The surface this binder covers has two parts: a helical face rich in nonpolar side chains, and a neighbouring pocket lined by strands and loops, with acidic residues at its rim. The target is a GNAT family N-acetyltransferase from Myxococcota, possibly one domain of a longer protein. All structures and outcomes here are model predictions, and experiments could show something different.

Target: MASYEIRPLQSDDFEDIMRLEEEIFGGDGEPLLGPYYVRLCCDFMQHTCFIARIDGRAAGYLLSFVRDREAYCTTLAVVKEFQGTRVVHKLVQAFMRAIVDEVDACWFTVKEDNLPARAIHAWLGAENVDVRHDFYGPGDERIVSRINRDVLARFKQRYQRMGLLSEGDRALPPPPSAFGRRVQTSGASA

Starting minibinder, 65 residues: DDELDELVKKFVKFAEDLLEAYKEEFGSDDDDDEYEAFKKFIDELVKQAKENGSPESLRKHLDRN

The binder's first two helices lie on the helical face, and its C-terminal tail, residues 60 to 65, reaches into the pocket. Each round changes the template, meaning the best design so far. Changes always refer to binder residues.

Round 1 is I42P, in helix 2, where the isoleucine rests against target A119. Benchmarked against the template, the variant ranks lower for predicted binding. Proline makes no steady contact, the pose shifts, and binder D63 loses its backbone hydrogen bond to target L76. Proline lacks the amide hydrogen a helix needs, so it probably distorts helix 2 as well as giving up a contact.

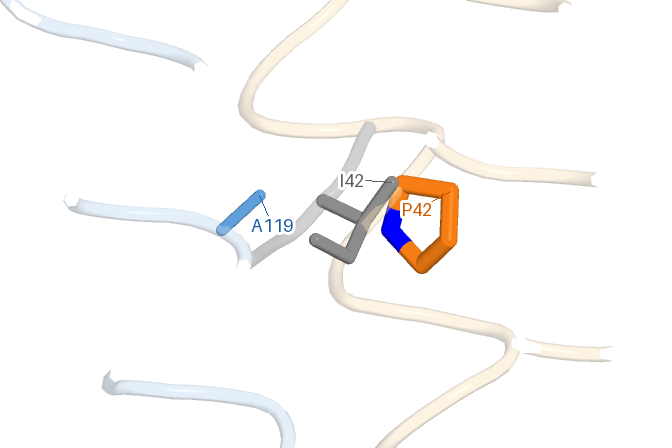
I42P beside target A119, with the old side chain gray, the new one orange and target residues blue. Dashes in these pictures mark polar contacts in a single prediction; only those that persist from model to model count as bonds in the text.

Round 2 tries F11V in helix 1, where the ring covers target L115 and P116. This binder is predicted to bind far more weakly than the template. It cannot be placed on the target with confidence, perhaps because valine is too short to reach that nonpolar patch.

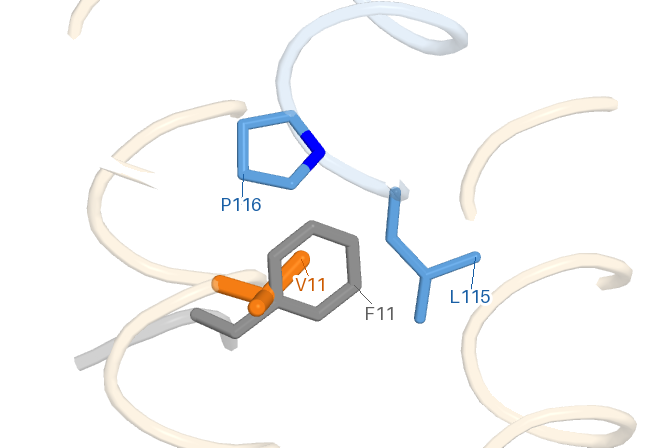
F11V with target L115 and P116.

Round 3 is K60M. This tail lysine forms a salt bridge with target E30 and touches N114, but also sits near the positive K111. Introduced into the template, the change produces a predicted gain in binding. Methionine lies against target Q83 and P116 instead, and nonpolar contact plus relief from charge repulsion may outweigh the lost salt bridge. K60M is carried forward.

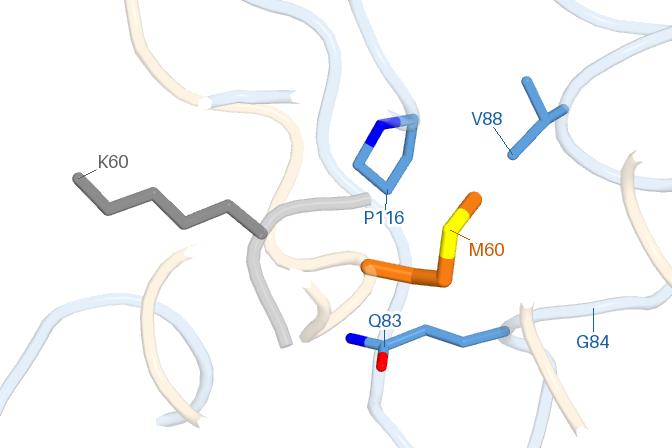
K60M with target Q83, G84, V88 and P116, the old binder laid onto the new pose.

Round 4 moves next door with H61R, replacing a histidine that touches target I24 and F25. The variant ranks below the template for predicted binding. Arginine keeps the contact with target F25, leaves I24, pairs with D28 and hydrogen bonds through its backbone to N114. These contacts look favorable and do not explain the loss.

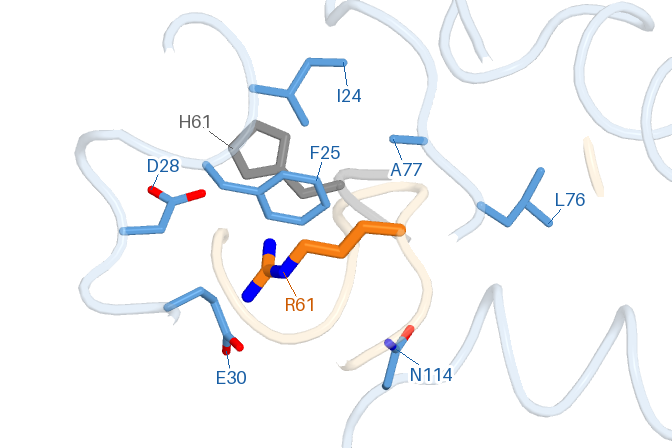
H61R with target I24, F25, D28 and N114.

Round 5 tests F38N in helix 2, where the ring lies across target A122 and W123. Binding is modelled as much weaker than the template's. Asparagine touches only W123, and binder I42 loses target A119. A small polar amide is probably a poor cover for this greasy surface.

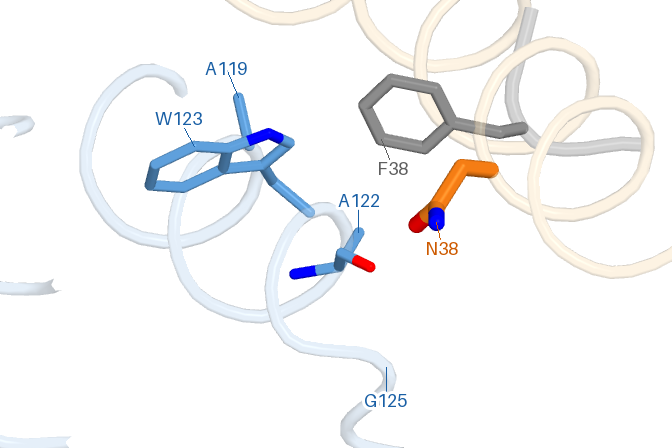
F38N with target A119, A122 and W123.

Round 6 combines A21L+F38L+F41L+M60R. Beforehand, binder A21 touches target W123, F38 touches A122 and W123, F41 touches A122, and M60 touches Q83 and P116. Together the changes produce a predicted gain in binding. Binder L21 now spans target H89 and W123, while L38 and L41 keep the partners the rings had. R60 restores the salt bridge to target E30, again close to K111. The leucines may fit the helical face better, but this round cannot assign credit to any one change. All four enter the template.

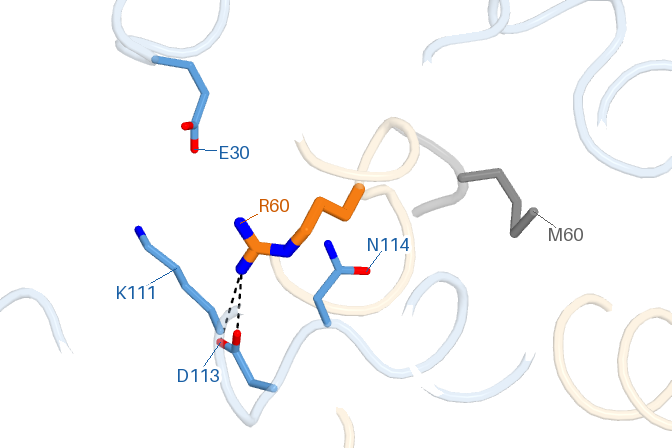
M60R with target E30, K111, D113 and N114, the old binder laid onto the new pose.

Round 7 is D63F, replacing a tail aspartate that sits near the like charge of target E30. The variant ranks about level with the template for predicted binding. The ring settles among target C73, T75, L76, F108, A117 and H121, and the backbone hydrogen bonds to L76. There is evidently room for it in the model, though the contacts do not explain why filling that room brings no gain. The template keeps D63.

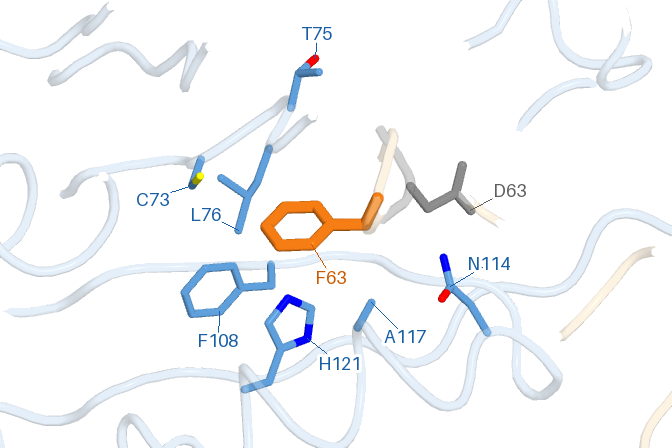
D63F with target C73, T75, L76, F108, A117 and H121.

Round 8 tries E34P in helix 2, where the glutamate forms a salt bridge with target R154. This binder is expected to bind about as strongly as the template, and is not adopted. Proline still touches R154, so the charge pair seems dispensable. Position 34 is near the start of its helix, where proline is usually easier to accommodate than at a position like 42.

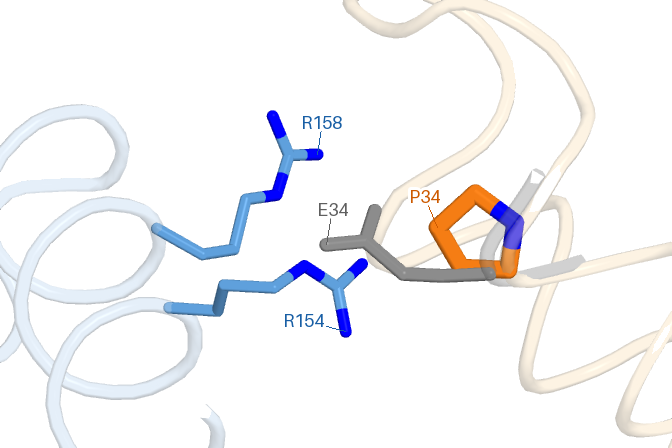
E34P with target R154 and R158.

Round 9 is F11L. In this template the phenylalanine touches target L115, P116 and A119. The change produces a large predicted loss in binding. Leucine keeps L115 and P116 but misses A119, and binder I42 loses A119 too. Taken with the valine result, this suggests that the site needs the reach and flat shape of the ring as well as its hydrophobicity.

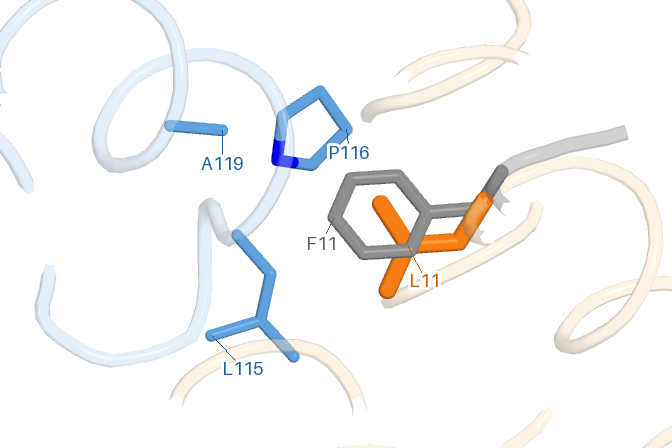
F11L with target L115, P116 and A119.

Round 10 tests L45W in helix 2, where leucine sits against target R118 and A119. Set against the template, the variant ranks far lower for predicted binding. Tryptophan extends to target A122, but binder L41 loses that residue and binder Q48 loses its hydrogen bond to target R118. The bulky indole probably crowds out its neighbours.

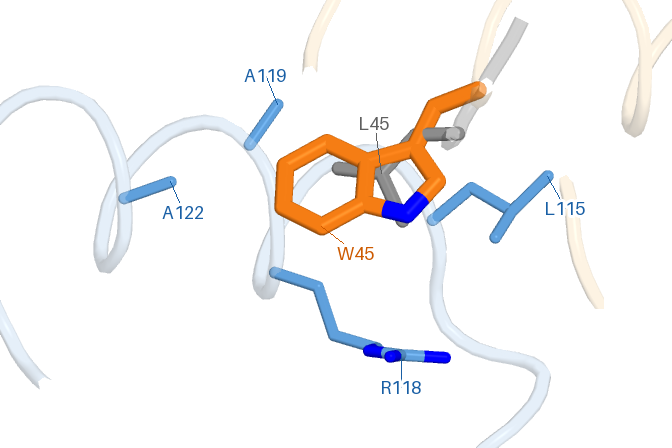
L45W with target L115, R118, A119 and A122.

Round 11 is L38F, which restores the starting residue over target A122 and W123. This binder is predicted to bind much more weakly than the template. The ring touches the same partners, so the contacts alone offer no explanation. Because this reverses just one change from round 6, it does show that leucine is preferred here in the present template, possibly for its closer fit.

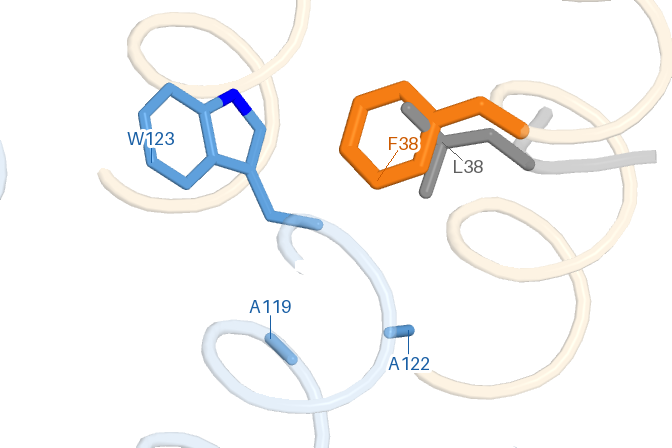
L38F with target A119, A122 and W123.

Round 12 tries F26H in helix 1, where the ring touches target W123, F155 and R158. It produces essentially no net change in predicted binding. Histidine gives up the aromatic partners but stays against R158 and hydrogen bonds to it, which may be an even trade. F26 stays.

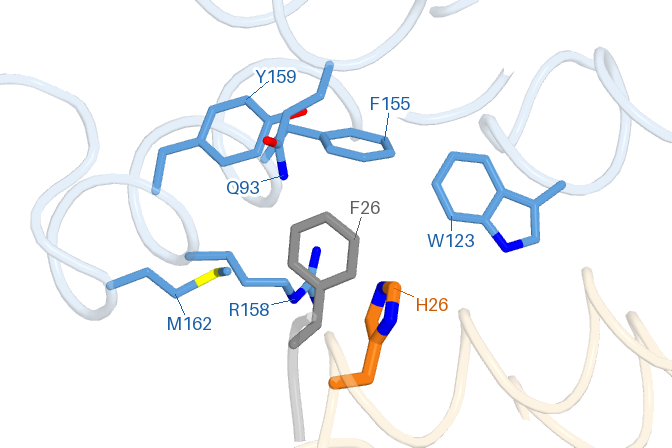
F26H with target W123, F155 and R158.

Round 13 combines F11I+L38W+A49L+R64M. Binder F11 covers target L115, P116 and A119, L38 covers A122 and W123, and A49 only grazes L115. Binder R64 pairs with target E21, lies against F25, L32, L33 and T75, and hydrogen bonds to the P31 backbone. The variant ranks far below the template for predicted binding, and no reliable pose emerges. Earlier rounds make positions 11 and 38 suspects, and methionine cannot form arginine's salt bridge, but the effects cannot be separated.

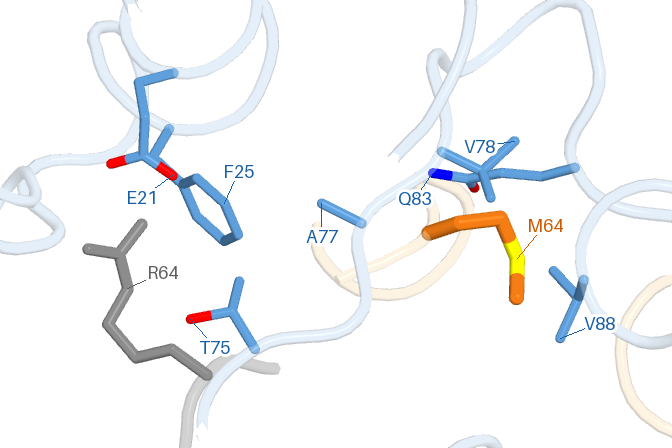
R64M with target E21, F25 and T75, the variant laid onto the earlier design's pose.

Round 14 is L21M in helix 1, where leucine touches target H89 and W123. Modelled binding is about as strong as the template's. Methionine keeps both partners and also reaches target R86, suggesting that either medium-sized nonpolar side chain will serve. L21 is retained.

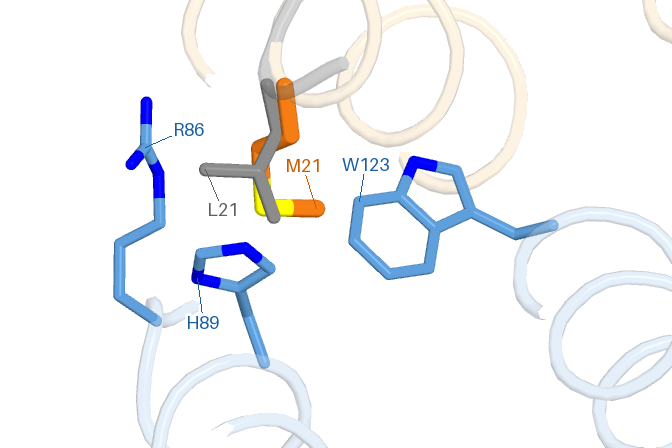
L21M with target R86, H89 and W123.

Round 15 returns to H61R, with the histidine now touching target Q83. In this template the change produces a predicted gain in binding. Arginine lies along target I24, F25 and D28 and forms a salt bridge with D28, while binder F14 and D17 pick up target T85. The salt bridge also formed in round 4, so it cannot be the whole reason. Here arginine gains target I24 where earlier it lost it, and the changes from round 6, including the adjacent R60, may position it better. H61R is carried forward.

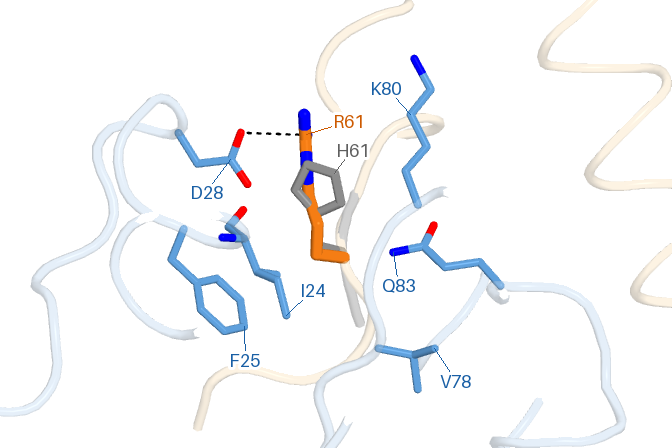
H61R with target I24, F25, D28 and Q83.

Round 16 combines F11Y+F14Y+L18Q+E25R, all in helix 1. Binder F11 touches target L115, P116 and A119; F14 touches G84, T85, P116 and I120; and L18 touches T85, A119 and W123. Binder E25 hydrogen bonds to target H89 and Q93. Compared with the template, the variant ranks far lower for predicted binding. Its placement is too uncertain to read contacts from. Adding polar groups to a nonpolar face while reversing a charge is a plausible cause, though no single change can be blamed.

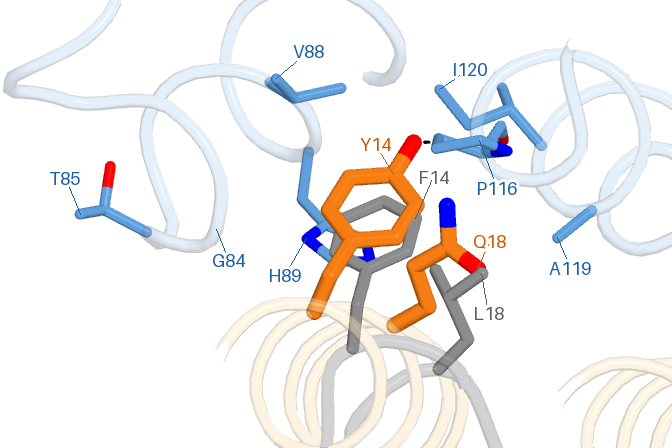
F14Y+L18Q with target G84, T85, P116, A119 and I120.

The best design overall comes from round 15 and differs from the start by A21L+F38L+F41L+K60R+H61R. It ranks far above the start for predicted binding, and its interface is modelled with confidence.

Final minibinder: DDELDELVKKFVKFAEDLLELYKEEFGSDDDDDEYEALKKLIDELVKQAKENGSPESLRRRLDRN

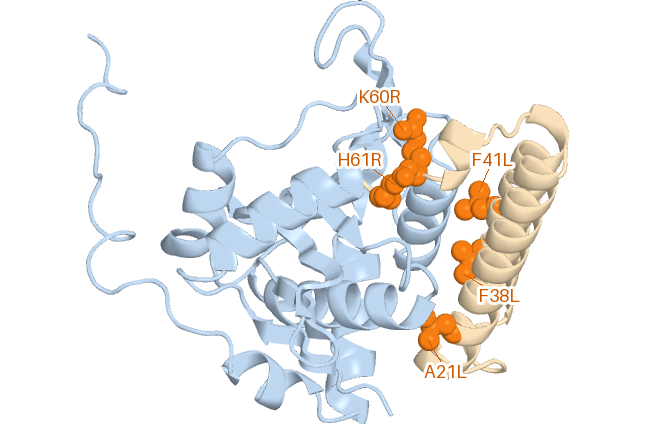
The final complex, with the target pale blue, the binder pale orange and side chains that differ from the start as orange spheres.

For this target, the predictions favor a closely fitted nonpolar cover over its L115, P116, A119, I120, A122 and W123. On the binder, that means phenylalanine at 11, leucine at 38 and 45, isoleucine at 42, and leucine or methionine at 21. Binder F14, L18 and L41 complete that face, although none is tested alone.

In the tail, the favored design has arginines at 60, 61 and 64 facing target E30, D28 and E21, while the backbone of binder residues 63 and 65 pairs with target L76 and T74. Arginine at 61 helps in only one of the two backgrounds tried, and the value of R60 and R64 is never isolated. Binder positions 26, 34 and 63 each accept a quite different side chain with little predicted effect.

The predictions argue against smaller aliphatic residues at 11, a small polar residue or a ring at 38, tryptophan at 45, and proline in the middle of helix 2.